Shaping a nanobody to the surface of SdhE

The surface this nanobody covers is a patch of helices and loops on SdhE, an FAD assembly factor from Sterolibacterium. Acidic, basic and hydrophobic side chains all share the patch. Every structure here is modeled, so read each effect on binding as a prediction, not a measurement.

Target sequence: MNMNPPVLSPGRLRWHSRRALLELDLVLERFWQRQEQDGKPLDDEQAQILGELLQLEDHDLWDMLCGRQAVADPRWQALVATLAKV

Starting nanobody: QVQLVESGGGLVQAGDSLRLACAASGITDSINIMGWFRQAPGKEREYIARIYRPGGLAYYADSVKGRYTISRDNAKNTAYLQMNSLKPEDTANYYCAAKESPRGRGSAEYYDYWGQGTQVTVSS

This is the structural model for those sequences.
């Protein structure tokens, strides 16, 4: 990928996880609560992928999480599956 | 601090194709999404399509799915709307718009920057 976007800090990722679509906001909040309980930080690949997912508008991201749309990028599959289970 | 300039509108006949361009200038690194809207006389502004900067992922309104293709040249900060199989119902003023944040909805009120529009007229 020639974009080479920076990996966002956990604080920045959590800030971008706030969403207007309630169902999505709740899923992302539960994800972050589990991250806090687990105590393990996201690795660089997970942080990069989460940052990419958070660039999607609410309904585009939600449709992937709830299964209405296919996962748009194979690299996203594992994290989308994790978010779908929270 | 971002300016959008549409081009490529005109008068065409039903069945024709037309390609619109939207050139962005200014502080364009902050733009996440570029999109197209249209407004026909006497109607509300209608969302058409949008494209994300990072991977070029594109979404379309049902009314144009299969006929329109949005694309983007990130080096030129330009979005394109290829419109095929045009119908008289596609007659409208077409607006380019750009959005910095993915938060909120895809409706017009969430877009930060707007062009002045380019007219597309499709005669039968």
């Amino acid at each position: 990928m020639n974009m080479n976007p920076p990996v966002l800090s956990p604080g920045r990722l959590r800030w971008h996880s706030r969403r207007a679509l309630l169902e999505l906001d709740l899923v992302l909040e539960r994800f972050w609560q589990r991250q806090e309980q687990d105590g393990k930080p996201l690795d660089d690949e997970q942080a990069q992928i989460l940052g990419e997912l958070l660039q999607l508008e609410d309904h585009d991201l939600w449709d992937m999480l709830c299964g209405r749309q296919a996962v748009a990028d194979p690299r996203w599959q594992a994290l989308v599956a994790t978010l779908a289970k929270v | 601090q971002v300016q959008l300039v549409e081009s490529g509108g005109g008068l065409v006949q039903a069945g024709d194709s037309l390609r619109l361009a939207c050139a962005a200038s200014g502080i364009t690194d902050s733009i996440n999404i570029m999109g197209w809207f249209r407004q026909a006389p006497g109607k509300e502004r209608e969302y058409i399509a949008r494209i994300y900067r990072p991977g070029g992922l594109a979404y379309y309104a049902d009314s144009v799915k299969g006929r329109y293709t949005i694309s983007r040249d990130n080096a030129k900060n330009t979005a394109y709307l290829q419109m095929n199989s045009l119908k008289p119902e596609d007659t409208a003023n077409y607006y380019c718009a750009a959005k910095e944040s993915p938060r909120g909805r895809g409706s017009a009120e969430y877009y930060d920057y707007w062009g002045q529009g380019t007219q597309v007229t499709v005669s039968s």

Numbering runs sequentially along each chain, with no antibody scheme. Mutations are always in the binder, and each trial is built on and compared with the running best. At first that is the starting nanobody, which the modeling cannot place reliably on the target.

Trial 1. If the binder carries Y52R+P102V, does it bind more strongly? Y52 is in CDR2 and P102 in CDR3, and neither has dependable contacts. Prediction: No, binding weakens. The pose stays uncertain, so contacts cannot explain the drop, and both mutations are left behind.

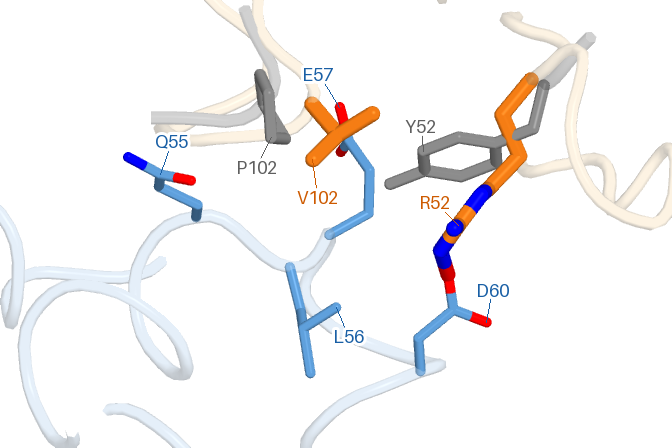
Y52R+P102V, with old side chains in gray, new ones in orange and target residues Q55, L56, E57 and D60 in blue. These views use one predicted model apiece and draw its polar contacts as dashes; the text goes by what most predictions agree on, which may be fewer bonds.

Trial 2. Does L57M+R105H make a better or a worse binder? The old residues, in CDR2 and CDR3 respectively, have no known partners. Prediction: Neither; it stays comparable. Another hydrophobic side chain and one less positive charge leave the pose unresolved, and the running best stands.

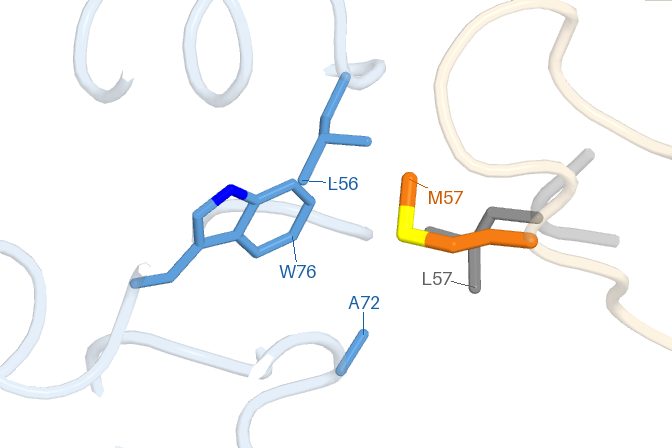
L57M with target residues L56, A72 and W76.

Trial 3. What does Y59D do to affinity? The contacts of this CDR2 tyrosine are undefined so far. Prediction: Affinity decreases. An acid replaces an aromatic ring, but without a reliable pose the cause is unclear. Y59 stays.

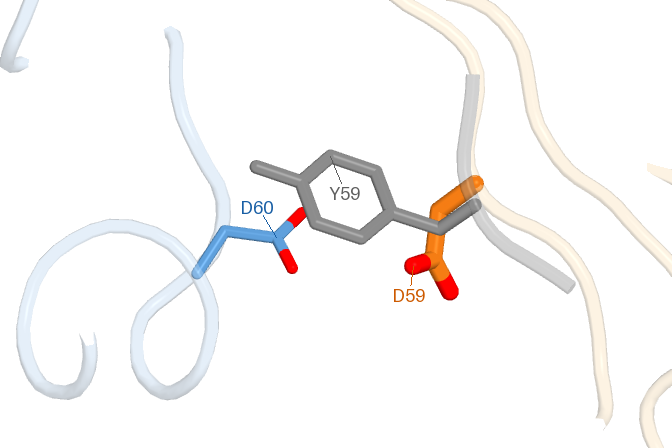
Y59D with target residue D60.

Trial 4. Would R103K strengthen binding? R103, in CDR3, has no established contact. Prediction: No, binding stays about the same. The lysine keeps the positive charge and only grazes target W15, which apparently adds little. It is not kept.

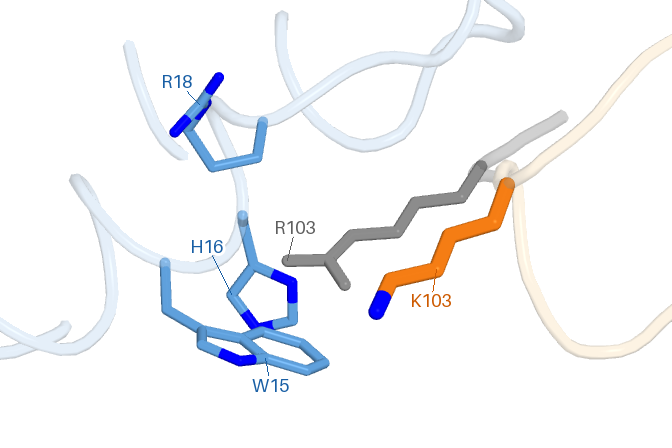
R103K with target residues W15, H16 and R18.

Trial 5. Is the binder better or worse with K99D+G104L? Both positions are in CDR3, still with no defined partners. Prediction: A worse binder. The pair reverses a charge and replaces a flexible glycine. Either could be costly, and the unsettled pose cannot tell us which.

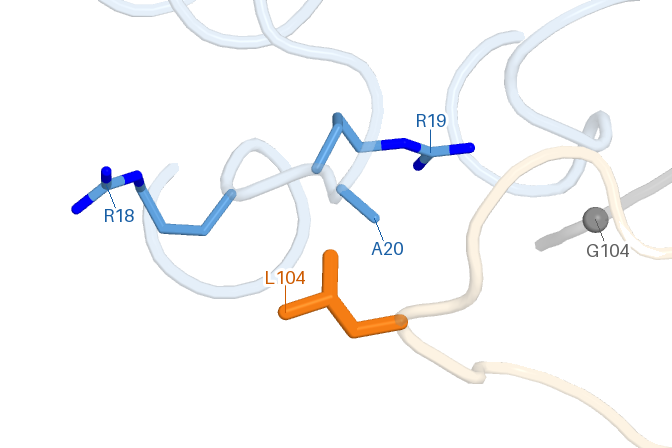
G104L with target residues R18, R19 and A20.

Trial 6. How does Y52W+K99R affect affinity? Neither the CDR2 tyrosine nor the CDR3 lysine can yet be placed against the target. Prediction: Affinity decreases. Both swaps keep the chemical class while adding bulk, but no trustworthy contacts emerge to explain the loss. The starting design remains the running best.

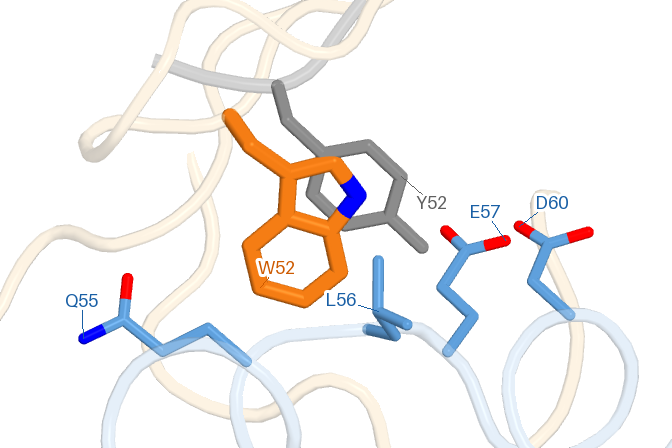
Y52W with target residues Q55, L56, E57 and D60.

Trial 7. If the binder carries P54Y, does binding get stronger? The CDR2 proline has no contacts we can rely on. Prediction: Yes, it gets stronger. The binder now has a credible pose, with Y54 lying against target M3, N4 and P5. A broad ring probably gives this N-terminal stretch something to rest on. P54Y is carried forward.

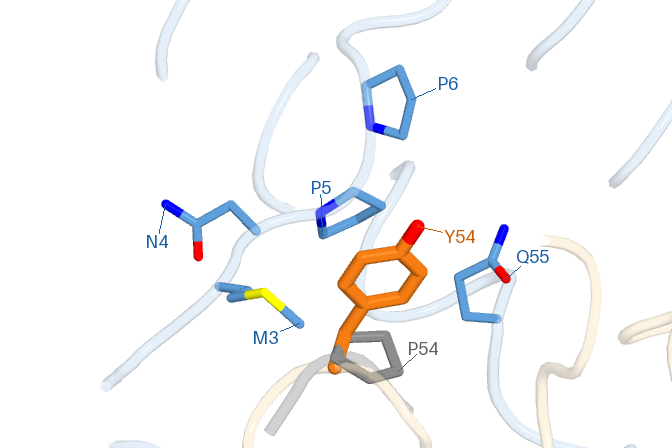
P54Y with target residues M3, N4, P5, P6 and Q55.

Trial 8. Does Y54F improve the binder or worsen it? The tyrosine rests against target M3, N4 and P5. Prediction: Neither; it stays comparable. Phenylalanine keeps those contacts and also reaches target Q55, suggesting that the ring matters more than its hydroxyl. The running best keeps Y54.

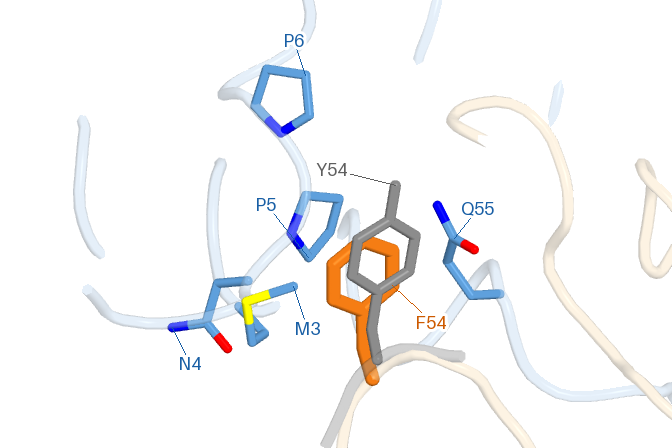
Y54F with target residues M3, N4, P5, P6 and Q55.

Trial 9. What is the effect of G56N+G106S on affinity? G56 in CDR2 has no persistent contact, and G106 in CDR3 brushes target E57. Prediction: Affinity increases greatly. N56 only skims target A72 and S106 still brushes target E57, but the CDR2 neighbors shift. Binder Y52 trades target Q55 for D60, binder Y54 trades target N4 for E52, and binder L57 trades target A72 for L56. Replacing glycines may steady the loops in a better fit, though neither mutation can be credited alone. Both are kept.

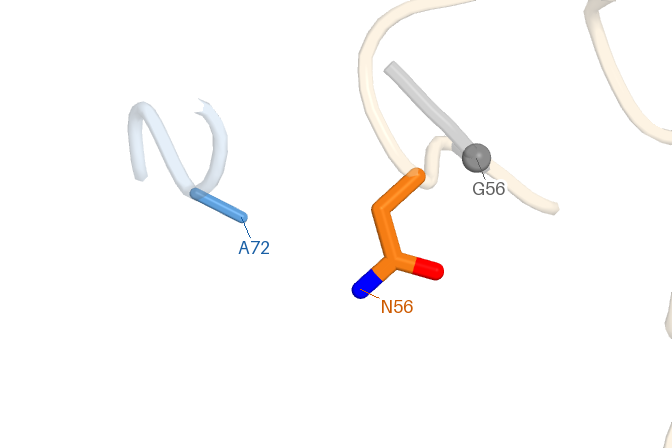
G56N with target residue A72.

Trial 10. Would Y52L+Y54N make binding stronger? Y52 sits against target L56 and D60, hydrogen bonding to D60 and the backbone of target E57. Y54 covers target P5 and E52. Prediction: No, it weakens sharply. The pose becomes unreliable again. Leucine cannot make those side-chain hydrogen bonds and asparagine offers little packing surface, so either loss could contribute.

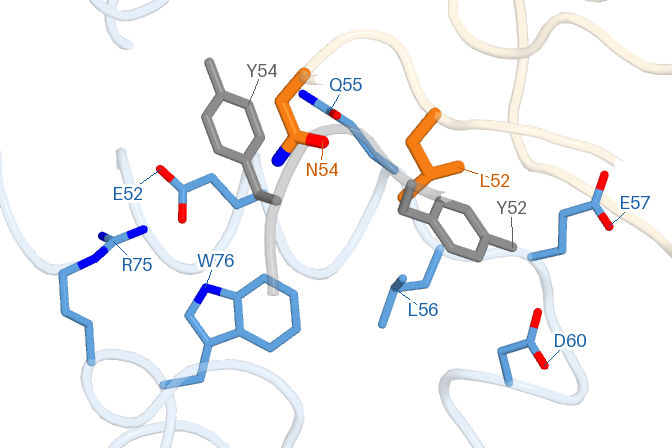
Y52L+Y54N with target residues E52, Q55, L56, E57, D60, R75 and W76.

Trial 11. Does Y54D+L57G give a better or a worse binder? Y54 touches target P5 and E52, while binder L57 nestles among target L56, M64 and Q69. Prediction: A much worse binder. No dependable pose survives. Aspartate would bring a negative charge near target E52 and glycine removes a hydrophobic side chain, both plausible costs. The pair is discarded.

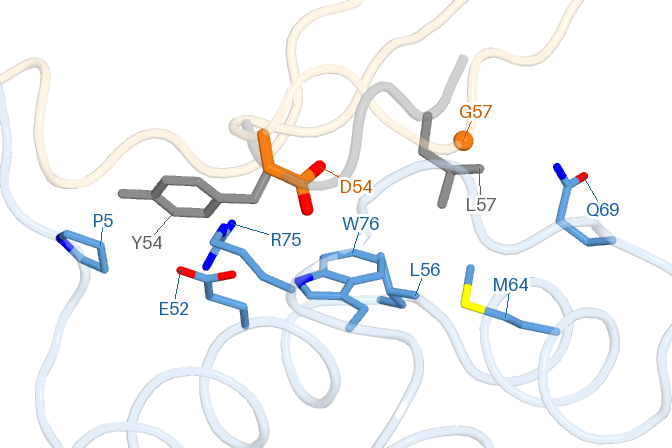
Y54D+L57G laid onto the earlier pose, with target residues P5, E52, L56, M64, Q69, R75 and W76.

Trial 12. What does T28I do to affinity? This CDR1 threonine makes no lasting contact with the target. Prediction: Affinity decreases. Isoleucine makes none either, so the effect seems indirect. Binder R50 gains contact with target E57, binder Y52 shifts its packing from target D60 to Q55, and binder L57 loses target L56 and M64. T28 stays.

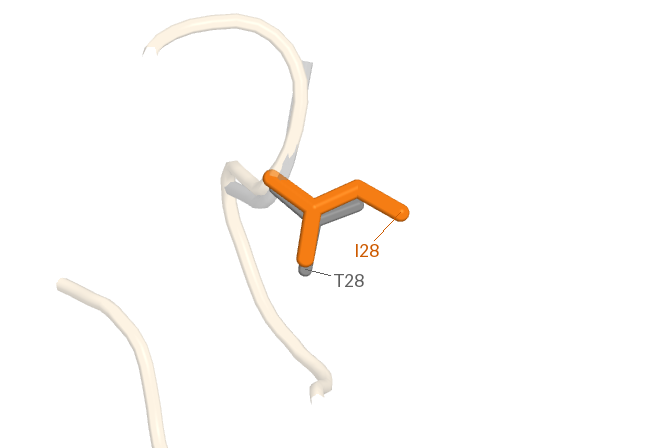
T28I, with no target residue close enough to draw.

Trial 13. If the binder carries P102A+S107P, does it hold on more tightly? In CDR3, P102 leans on target Q55 and S107 has no regular partner. Prediction: Yes, binding gets stronger. Neither new residue makes a steady contact, and binder R50 loses a salt bridge to target E57, so contacts do not explain the gain. Relocating the proline may favor a better loop shape. Both mutations join the running best.

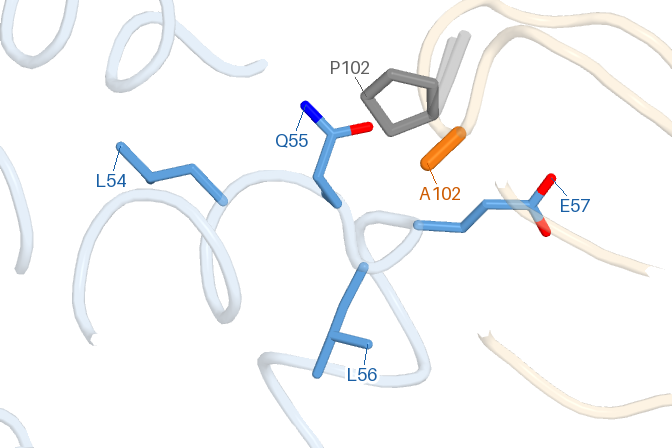
P102A with target residues L54, Q55, L56 and E57.

Trial 14. Is the binder better or worse with R103Y? The arginine now rests against target H16. Prediction: A better binder. Y103 contacts target L8, H16, L54 and Q55, with a backbone hydrogen bond to target R19. Binder S101 also gains target Q55, binder L57 reaches target W76, and binder R105 hydrogen bonds to the backbone of target W15. A ring likely suits this partly hydrophobic spot better than a charged chain, although lysine was tried only in an earlier background. R103Y is kept.

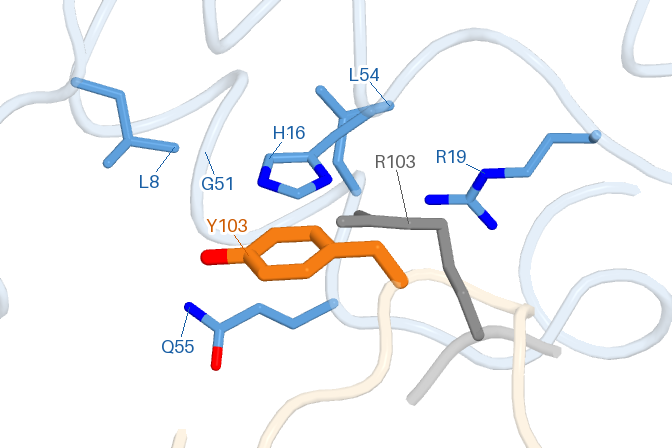
R103Y with target residues L8, H16, R19, G51, L54 and Q55.

Trial 15. How does Y54R+A108Y change affinity? Y54 lies over target P5 and E52, and A108 in CDR3 just reaches target E57. Prediction: Affinity decreases steeply. R54 forms a salt bridge with target E52, hydrogen bonds to target N4 and touches target W76, but sits near the like charge of target R75. Y108 only grazes target E57. Binder L57 exchanges target M64 and Q69 for A72, and binder S101 loses its packing against target Q55. Repulsion and disturbed packing may outweigh the new bonds, though the mutations' effects cannot be separated.

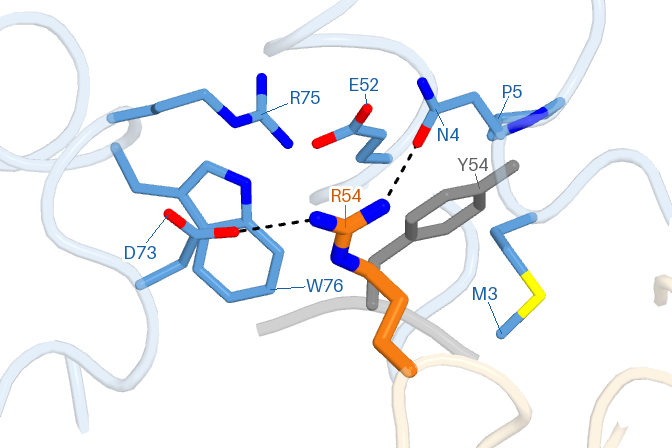
Y54R with target residues M3, N4, P5, E52, D73, R75 and W76.

Trial 16. Would G55D strengthen binding? This CDR2 glycine lightly touches target A72, D73 and W76. Prediction: No, it weakens greatly. Aspartate finds no stable partner. Binder Y54 gains target W76 and binder Y103 hydrogen bonds to target Q55, but binder L57 loses target M64 and Q69, and binder S101 no longer presses against target Q55. The acid may be repelled by target D73, or the turn may need glycine. G55 stays.

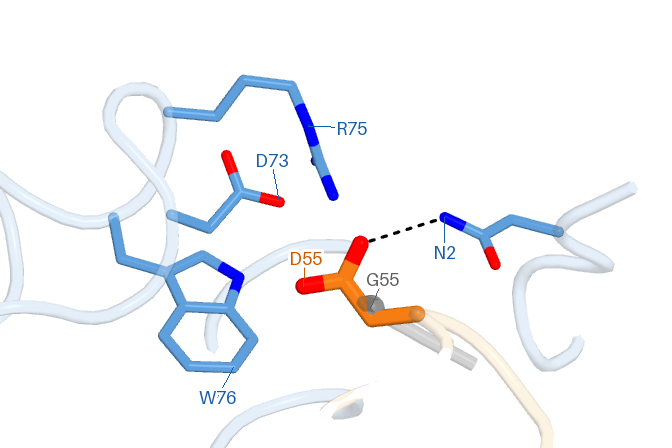
G55D with target residues N2, D73, R75 and W76.

Trial 17. Does Y54F make a better or a worse binder in the present background? The tyrosine's partners are now target P5 and E52. Prediction: Neither; it stays comparable. Phenylalanine keeps those partners, though binder L57 loses target W76. Again the hydroxyl looks dispensable, and the running best is unchanged.

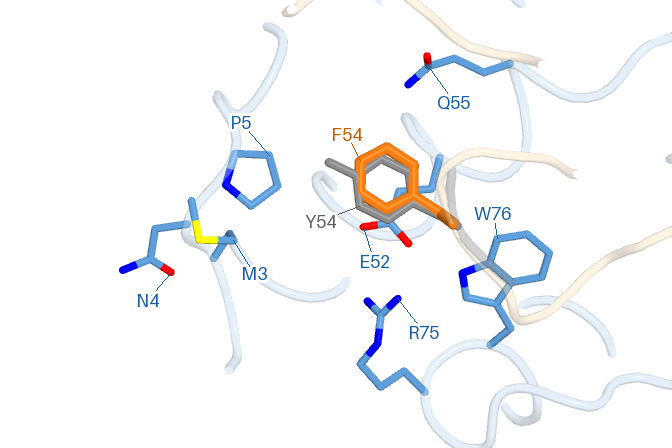
Y54F with target residues M3, N4, P5, E52, Q55, R75 and W76.

Trial 18. What does Y59N+A108R do to affinity? Y59 rests on target D60, and A108 skims target E57. Prediction: No discernible effect on affinity. R108 forms salt bridges with target E57 and D60, and binder R50 regains its bridge to target E57. However, N59 hardly reaches target D60, and binder L57 loses target M64 and W76. Charge pairing and lost packing may cancel out. Neither mutation is kept.

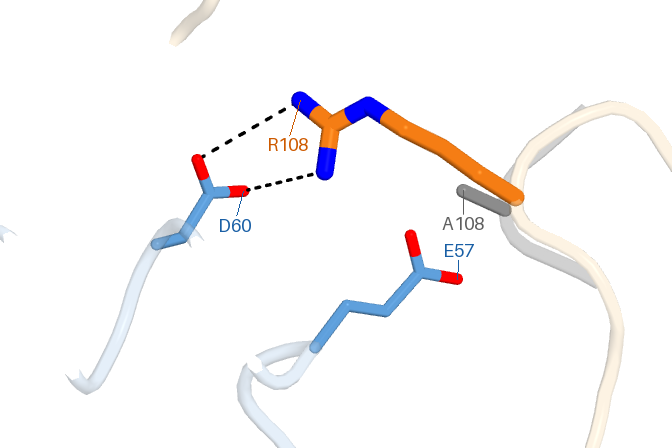
A108R with target residues E57 and D60.

The overall best is the design from trial 14, carrying P54Y+G56N+P102A+R103Y+G106S+S107P. It is predicted to bind far better than the start, and its interface is modeled with confidence.

Final nanobody: QVQLVESGGGLVQAGDSLRLACAASGITDSINIMGWFRQAPGKEREYIARIYRYGNLAYYADSVKGRYTISRDNAKNTAYLQMNSLKPEDTANYYCAAKESAYGRSPAEYYDYWGQGTQVTVSS

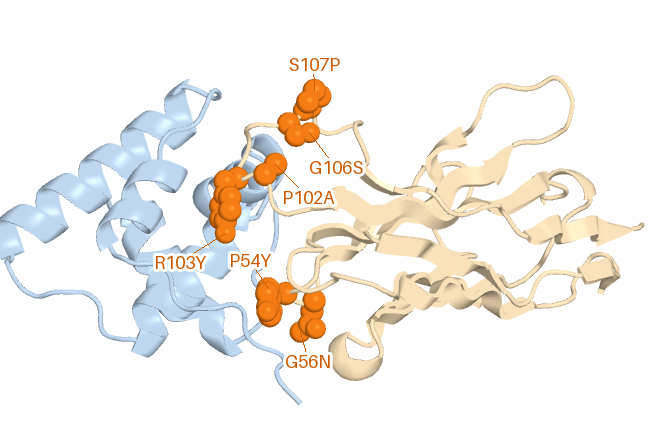
The final complex, with the target in pale blue, the binder in pale orange and the side chains that differ from the start as orange spheres.

So what does SdhE want from a binder? The predictions favor aromatic rings at two binder positions: tyrosine or phenylalanine at 54, against target P5 and E52, and tyrosine at 103, among target L8, H16, L54 and Q55. They also favor keeping a hydrophobic side chain at binder 57, where leucine meets target L56, M64, Q69 and W76, and tyrosine at binder 52, which both packs and hydrogen bonds around target L56, E57 and D60.

Polar contacts complete the modeled interface. Binder R50 pairs with target D60, which binder Y59 also touches, and binder K99 pairs with target E57. Binder N32 and S101 hydrogen bond to target Q55, while binder R105 engages target W15 and H16. Loop shape appears to matter too, since G56N+G106S and P102A+S107P are favored as pairs despite little direct contact.

The predictions argue against aspartate at binder 55 or 59 and isoleucine at binder 28. Every variant that replaces Y52, or trades the ring at 54 for a polar or charged side chain, also fares worse, though always alongside another mutation. Extra salt bridges bring no predicted gain in the trials where the packing around binder L57 gives way.